Reviewing a minibinder against a DinB-like protein

The surface this binder covers combines the faces of several helices with the loops beside them, and it mixes hydrophobic side chains with charged ones. It belongs to a DinB-like domain-containing protein from the unclassified candidate division NC10, and the sequence used may be a single domain of that protein. All structures and binding changes described here come from computer prediction, and none has been measured.

Target sequence: MTTEAGRRDALLAELDEAFADLQRTYRDLSDAQKRVVMQGTWSVKDILVHIAGWHREMAAALARLARGEKPVPEGVDYKDVDAWNARWVEASRQTPVTAVERELADSFVGFRQGVGALPENRLAPGRTADKIIHEVGMDHYRHHAVQIRAWREREGL

Starting binder, 85 residues: MSEENAKKFEEFKSEYLKGVRALKAEIKANGGKGADEAYDALKADASKDAAKLKKDLGVSDEDAKDFVWEPLDAVTDTDWLKKIR

Computed backbone of the complex, before any changes:
């Protein structure tokens, strides 16, 4: 009857599936293989780091939206995406891959909780939260899953 | 809410959204200047209008809350999200 009542659950299910699919692309790689540069200057580890970073920033943004607040705080500017990504990647240089994987899983839970806390009407297609969920979540995971699979095929991994 | 009042609510939303879209286009054209001020003004106006819609038309609390939410979509720049990859 009401697709609005089911949209949150559908988005959460899609997030879960896309995230699990991303994890399958690298789960059986060694830690050393996860540190090999695969795309530009980034390794699998670096990909996970920046996904976790965006999870944390956007979980907070979704929480602000749930309160009826602006998703980007005063004085914060996300337009220089490369600078945000570079800061997180550099800060994690000495972080073990296993700790990065744990942080990715933890930050996914936080992001997922942010989605779960929004009313159905705020999740309608094209609204701000809907864009955040797709671009930070499932579309992001699918994009990198394609990259990692292509790299593994090229390298015979 | 009556069918007549539901139609009035939809017409009011349509006219309100025209103004919101025009403001979003203006903010985008000037590089985002004044977005915070525009958001605050739109939210304040939407809150006053939501109270009137509840009183005059019987709009539910949930629909009135959603109406107040519309200004956030209007002034939020999301174009950068596609670049996080």
């Amino acid at each position: 009857m009401t697709t609005e009542a089911g949209r949150r659950d559908a988005l959460l299910a899609e997030l879960d599936e896309a995230f699990a699919d991303l994890q399958r692309t690298y789960r059986d790689l060694s830690d050393a293989q996860k540190r090999v540069v695969m795309q530009g200057t980034w390794s699998v580890k670096d990909i996970l780091v920046h996904i976790a970073g965006w999870h944390r920033e956007m979980a907070a943004a979704l929480a602000r939206l749930a309160r009826g607040e602006k998703p980007v705080p005063e004085g914060v500017d996300y337009k220089d995406v490369d600078a945000w990504n570079a800061r997180w990647v550099e800060a994690s240089r000495q972080t073990p891959v296993t700790a990065v994987e744990r942080e990715l899983a933890d930050s996914f839970v936080g992001f997922r909780q942010g989605v779960g806390a929004l009313p159905e009407n705020r999740l309608a297609p094209g609204r701000t939260a809907d864009k955040i969920i797709h671009e930070v979540g499932m579309d992001h995971y699918r994009h990198h899953a394609v990259q990692i699979r292509a790299w593994r095929e090229r390298e015979g991994l | 809410m009556s069918e007549e009042n539901a139609k009035k609510f939809e017409e009011f939303k349509s006219e309100y959204l025209k103004g919101v879209r025009a403001l979003k286009a203006e903010i985008k054209a000037n590089g985002g200047k004044g977005a915070d001020e525009a958001y605050d003004a739109l939210k304040a106006d939407a809150s006053k209008d939501a109270a009137k819609l509840k009183k005059d038309l019987g709009v539910s609390d949930e629909d009135a809350k959603d109406f107040v939410w519309e200004p956030l979509d209007a002034v939020t720049d999301t174009d950068w999200l596609k670049k996080i990859r």

In the starting model, the binder's second helix lies beside the target loop carrying Lys70. Its third helix meets target Arg122, Arg127 and Thr128, while its fourth helix and tail lie against target Trp54, Val81, Glu135 and His140. Each trial makes one or more replacements in the template, meaning the best design so far. Target residues are marked as such, and all others are the binder's.

Trial 1 changes lysine 83 to arginine, and the variant is predicted to bind much better. This fourth-helix position keeps its contact with target Val81 and adds a hydrogen bond to the backbone of target Lys79. Arginine's long reach and broad hydrogen-bonding tip plausibly account for the gain, even though Glu70 loses a salt bridge to target Arg127. The variant becomes the template.

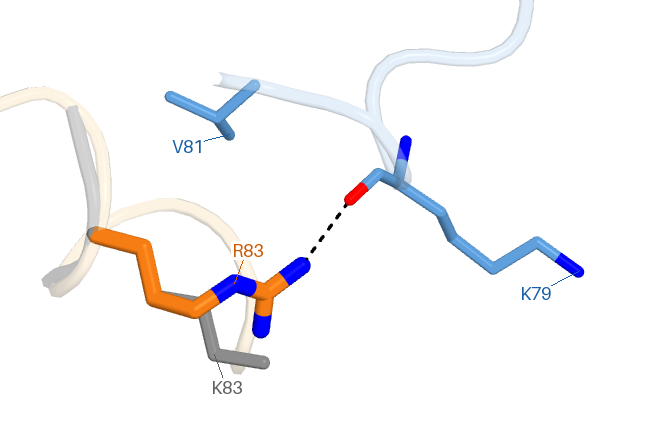
Lysine 83 to arginine near target Lys79 and Val81, with the old side chain in gray, the new one in orange and target residues in blue. Here and below, any dashes link polar atoms that lie close in one sampled model; some don't hold up in repeat predictions, and the text doesn't count them.

Trial 2 combines valine 68 to lysine, tryptophan 69 to leucine and arginine 83 to glycine, and is expected to reduce affinity sharply. The model cannot place this binder reliably, so there are no new contacts to interpret. Val68 has no lasting target contact in the template, Trp69 touches target Gly68 and Arg122, and glycine removes the arginine just gained while tending to loosen a helix. The blame cannot be divided among them, and the template stays.

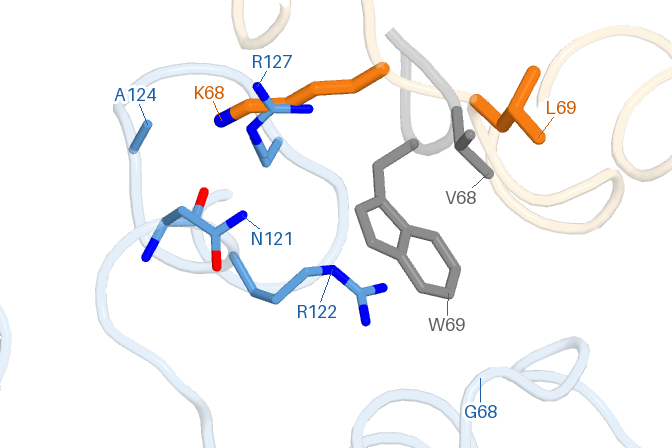
Tryptophan 69 to leucine and valine 68 to lysine, laid onto the template's pose near target Gly68, Arg122 and Arg127.

In trial 3, aspartate 45 to glutamate, tryptophan 69 to leucine and arginine 83 to lysine together are expected to enhance affinity. Position 45 makes no consistent target contact in either form. Leu69 gives up target Gly68 but stays against target Arg122, which now also forms a salt bridge with Asp73. The smaller side chain may leave room for that pairing, though no trial isolates it. Lys83 loses the hydrogen bond to target Lys79, so that bond is evidently dispensable here. All three replacements enter the template.

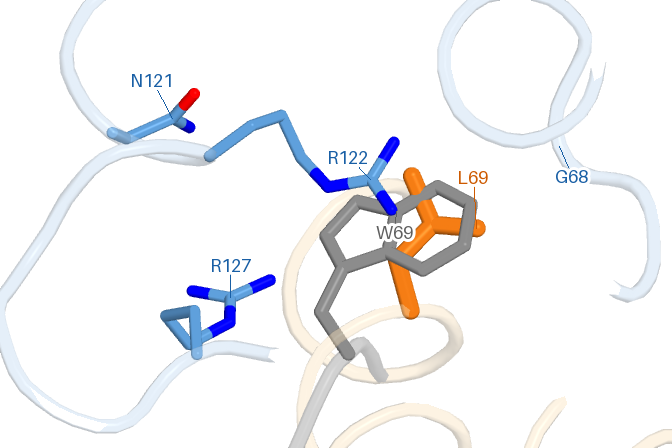
Tryptophan 69 to leucine beside target Gly68, Asn121, Arg122 and Arg127.

Trial 4 brings aspartate 66 to glutamine, lysine 83 to methionine and isoleucine 84 to lysine, and predicted binding is much worse. Gln66 touches target Asn121 in place of a salt bridge to target Arg127, while Met83 still meets target Val81. Ile84 normally sits among target Trp54, Val81, Val136 and His140, with backbone hydrogen bonds to target His50 and Asn85. Lys84 abandons all this for a salt bridge with target Glu135, and the binder shifts. A charge in that largely hydrophobic pocket is a likely cause, and the template is kept.

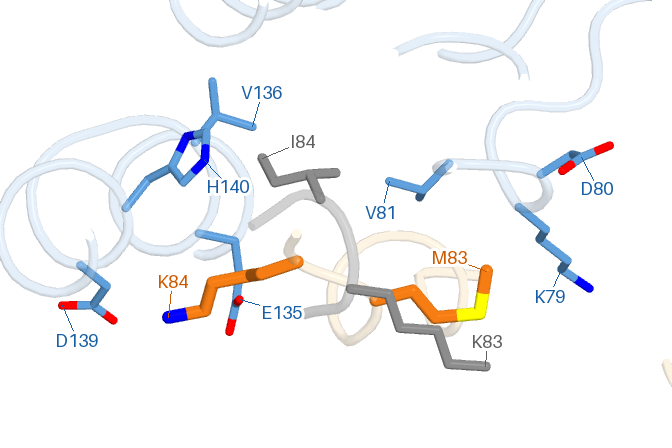
Isoleucine 84 to lysine and lysine 83 to methionine, with target Val81, Glu135, Val136 and His140.

Trial 5 pairs glutamate 3 to lysine with tryptophan 80 to tyrosine, which is expected to hurt considerably. Position 3, in the first helix, is away from the interface. The smaller ring at 80 keeps target Met58 and Tyr78 but loses target Trp54, and Asp73 loses its salt bridge to target Arg122. These losses may contribute without establishing a cause. Neither replacement is kept.

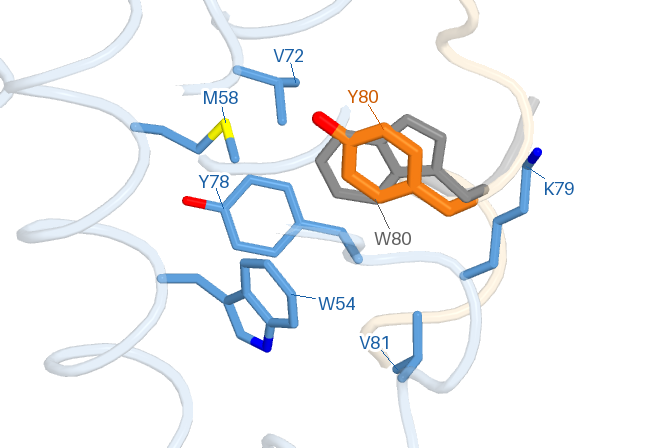
Tryptophan 80 to tyrosine near target Trp54, Met58 and Tyr78.

With aspartate 66 to tryptophan, aspartate 73 to glutamine and arginine 85 to lysine, trial 6 is predicted to bind far worse. Trp66 trades a salt bridge for contact with target Pro119 and Arg122. Gln73 touches only target Leu65, giving up both target arginines and the hydrogen bonds to target Thr128. Lys85 preserves the salt bridge to target Glu135, so the loss of two acids facing a basic patch is the likelier explanation, although Glu70 steps in to pair with both arginines. The template stands.

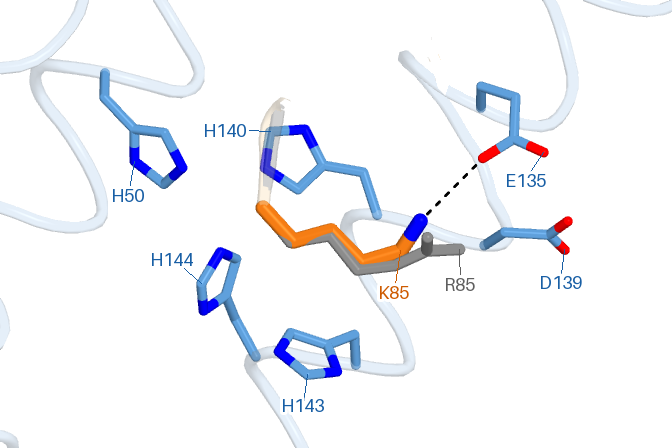
Arginine 85 to lysine beside target Glu135, Asp139, His140 and His143.

Trial 7 makes glutamate 3 to lysine alone and is predicted to bind about as well as the template, which is retained. Neither side chain engages the target. This suggests that the loss in trial 5 involves Tyr80 in that setting, alone or in combination with Lys3.

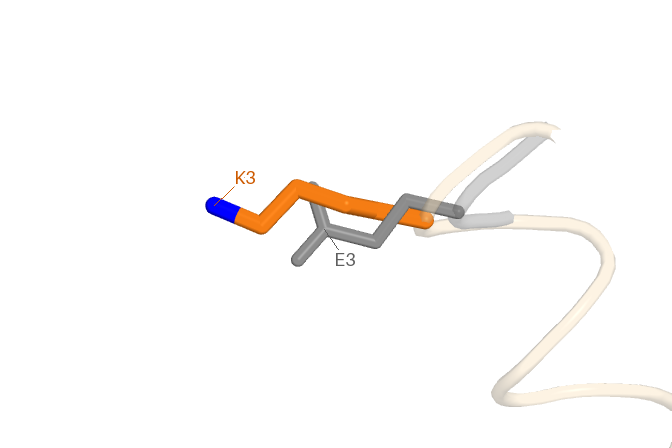
Glutamate 3 to lysine, with no target residue close enough to be drawn.

Trial 8, leucine 69 to methionine with aspartate 77 to valine, is expected to reduce affinity greatly. Met69 leaves target Arg122 for target Lys70, which loses its contacts with Asp36 and Tyr39. In the loop before the fourth helix, Val77 meets target Pro71, whereas the aspartate only grazes target Lys79. Disruption around target Lys70 may outweigh the new hydrophobic contact, and the template is unchanged.

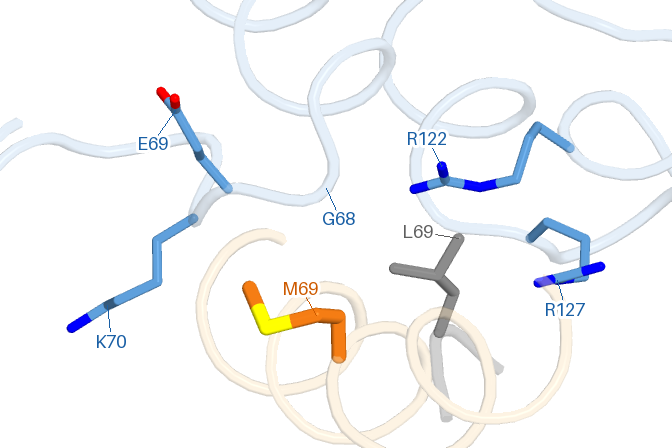
Leucine 69 to methionine near target Lys70, Arg122 and Arg127.

Trial 9 changes tyrosine 39 to leucine, aspartate 73 to valine and isoleucine 84 to leucine, and predicted binding falls steeply. No dependable bound arrangement emerges. The replacements remove the ring beside target Lys70, strip the charge facing the target arginines and reshape the side chain beside target Trp54. Any of these could matter, and none is carried forward.

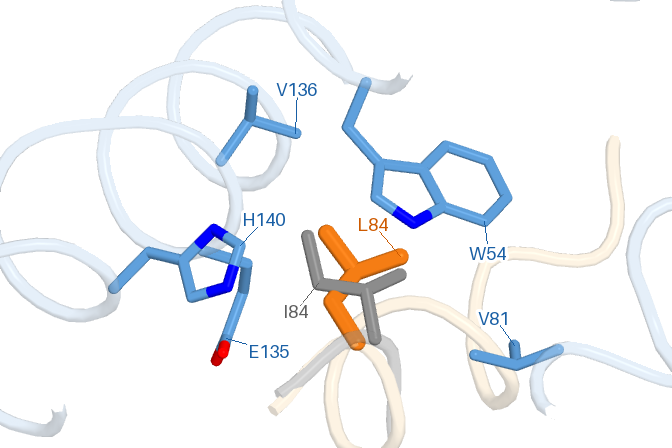
Isoleucine 84 to leucine among target Trp54, Val81, Val136 and His140.

In trial 10, tyrosine 39 to glutamine by itself is expected to hurt badly. Glutamine still touches target Lys70, but an aromatic ring probably offers a better surface for lysine's long chain and positive tip. Farther away, Asp73 loses part of its hold on target Thr128, hinting that Tyr39 helps seat the whole binder. The template keeps tyrosine.

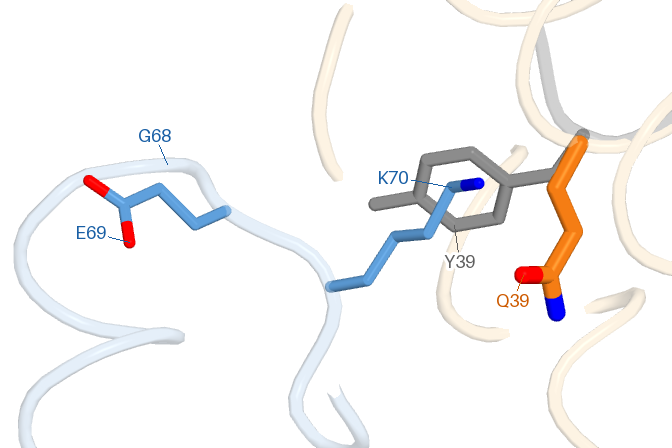
Tyrosine 39 to glutamine beside target Gly68, Glu69 and Lys70.

Trial 11 changes aspartate 36 to tyrosine and is predicted to bind much worse. This second-helix aspartate forms a salt bridge with target Lys70. Tyrosine instead rests against the lysine and hydrogen-bonds to the backbone of target Val72, while Leu72 gains contacts nearby. The charge pair appears to be worth more than these additions, so the template keeps Asp36.

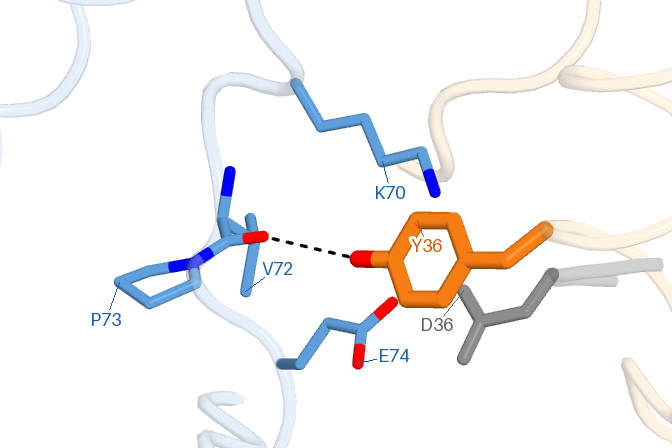
Aspartate 36 to tyrosine near target Lys70, Val72 and Glu74.

Trial 12, aspartate 73 to asparagine, is expected to reduce affinity substantially. Asparagine has nearly the same shape, still touches target Arg127 and still hydrogen-bonds to target Thr128, but the salt bridges to target Arg122 and Arg127 disappear. So small a change points to the negative charge as the feature that matters, which also fits trials 6 and 9. Asp73 stays in the template.

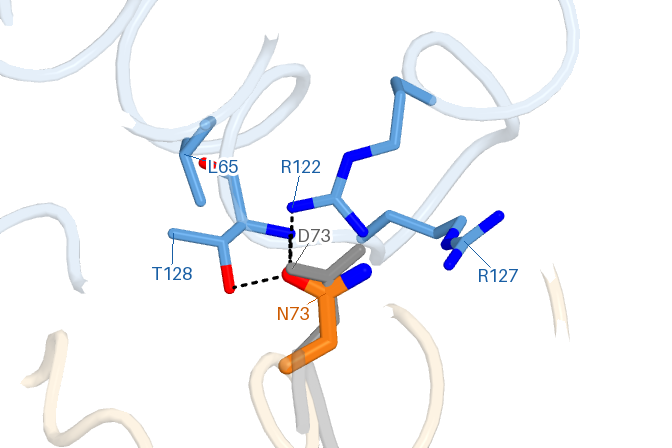
Aspartate 73 to asparagine with target Arg122, Arg127 and Thr128.

Lysine 43 to arginine and isoleucine 84 to valine make up trial 13, which is predicted to bind far worse. Arg43 keeps the lysine's hydrogen bond to the backbone of target Gly68. Val84, shorter by one carbon, still touches target Trp54 and His140 but loses target Val81, Val136 and the backbone hydrogen bond to target Asn85. An underfilled pocket seems the more likely cause, though it is not tested separately. The template holds.

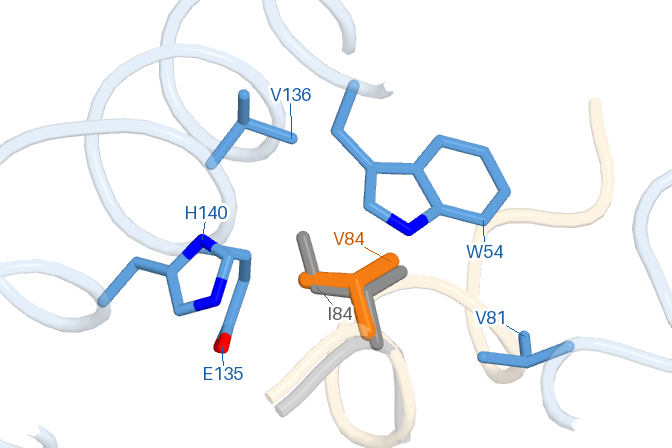
Isoleucine 84 to valine among target Trp54, Val81, Val136 and His140.

Trial 14 combines proline 71 to alanine with tryptophan 80 to tyrosine and is expected to enhance affinity. Position 71 has no lasting target contact, but alanine suits a helix better than proline and may let the third helix settle differently. Tyr80 keeps only target Tyr78, while Leu81 leaves target Lys131 and gains target Met58 and Val136. Asp66 adds a hydrogen bond to target Asn121. Since Tyr80 also appears in the poorer variant of trial 5, its value seems to depend on context, and Ala71 is never tested alone. Both replacements join the template.

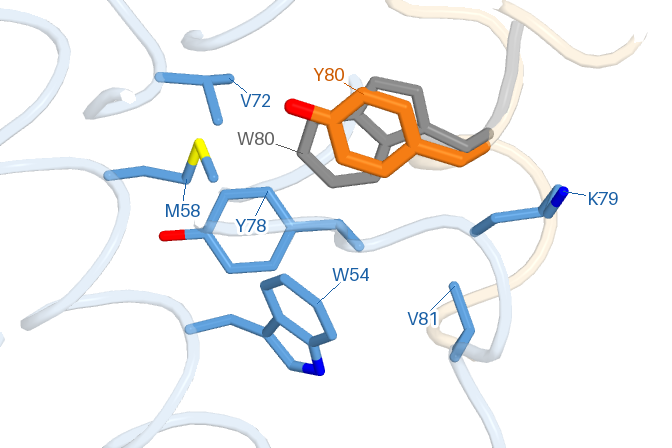
Tryptophan 80 to tyrosine, with target Trp54, Met58, Tyr78 and Val81 drawn.

In trial 15, threonine 78 to serine and leucine 81 to tyrosine are expected to hurt a great deal. Ser78 stays against target Lys131 and adds a hydrogen bond to it. Tyr81 meets the same target residues as leucine: Met58, Ile132, Glu135 and Val136. However, Ile84 loses its backbone hydrogen bonds to target His50 and Asn85, so the larger ring may be displacing the end of the helix. The template is retained.

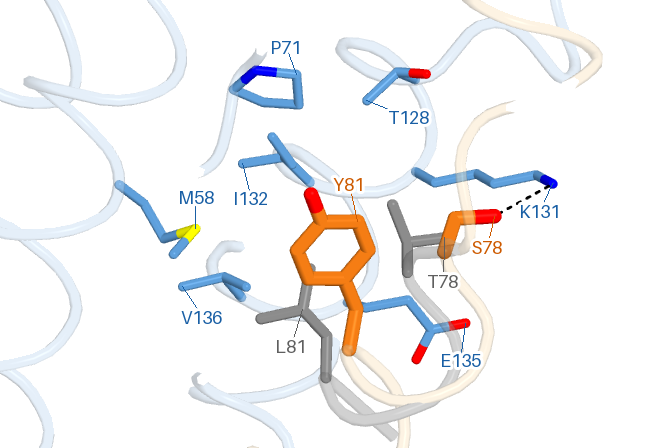
Leucine 81 to tyrosine and threonine 78 to serine near target Met58, Lys131, Ile132 and Val136.

Trial 16 joins tyrosine 39 to glutamine with leucine 69 to glycine and is predicted to bind worse. Gln39 only brushes target Lys70, and Gly69 gives up target Arg122 for a faint contact with target Arg127. Asp36 gains contacts along the target loop, which may compensate in part. The direction agrees with trial 10, so glycine's own share is uncertain. Neither replacement is adopted.

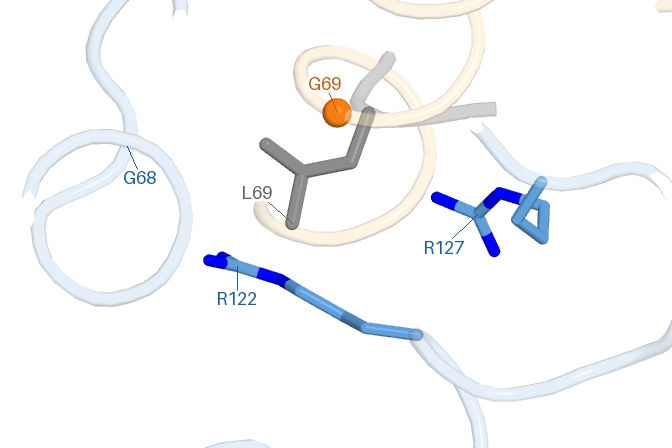
Leucine 69 to glycine near target Gly68, Arg122 and Arg127.

Trial 17, aspartate 73 to glutamine with arginine 85 to phenylalanine, is predicted to bind much worse. Gln73 exchanges its salt bridges and its hold on target Thr128 for a backbone hydrogen bond to target Lys131. Phe85 loses the salt bridge to target Glu135 and moves against target Trp54, Val136 and His140. The binder shifts, and Asp36 parts from target Lys70. Losing the charge at 73 could be enough to explain this, so phenylalanine's role is unresolved. The template stays.

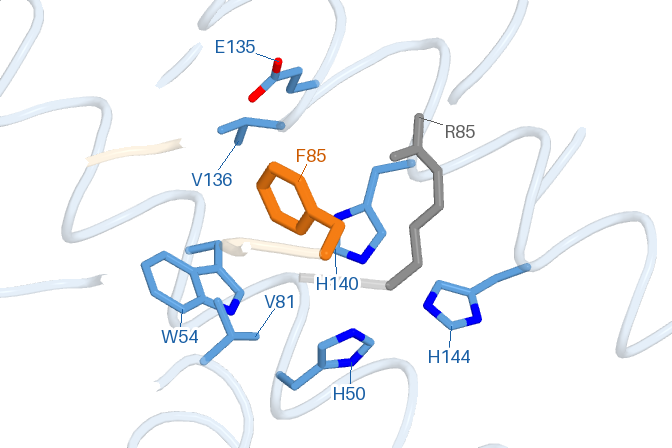
Arginine 85 to phenylalanine near target Trp54, Glu135, Val136 and His140.

The best design overall comes from trial 14. It has a confidently modelled interface and is predicted to bind much better than the start, from which it differs by Glu45, Leu69, Ala71 and Tyr80.

Final binder: MSEENAKKFEEFKSEYLKGVRALKAEIKANGGKGADEAYDALKAEASKDAAKLKKDLGVSDEDAKDFVLEALDAVTDTDYLKKIR

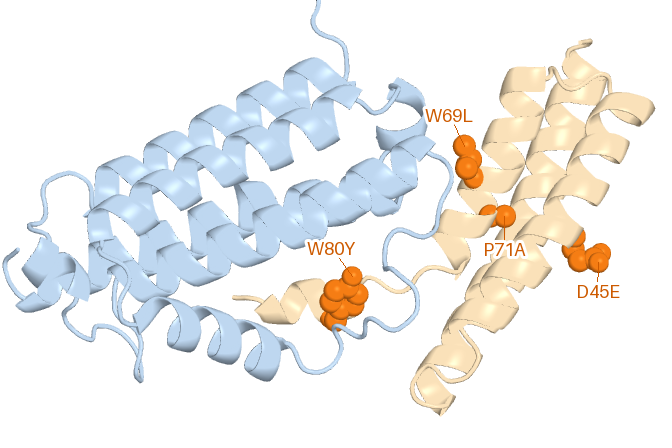
The final complex, with the target in pale blue, the binder in pale orange and the side chains that differ from the start as orange spheres.

For this target, the predictions favor a binder that holds three regions at once. At target Arg122, Arg127 and Thr128, they favor aspartate at 73, probably supported by Asp66 and a leucine at 69. At target Lys70, they favor an acid at 36 and an aromatic ring at 39, with Asp40 supplying a further salt bridge. Single replacements at 36, 39 and 73 make these the firmest conclusions.

In the hydrophobic region around target Trp54, Met58 and Val136, the predictions favor isoleucine at 84 and leucine at 81, with a basic residue at 85 facing target Glu135, though this evidence comes from combined replacements. Position 83 accepts lysine or arginine, and tyrosine at 80 is favored only in the company of Ala71. The changes to avoid are neutralizing Asp73 or Asp36, removing the ring at 39 and, less certainly, enlarging Leu81 or altering the size, shape or charge of Ile84.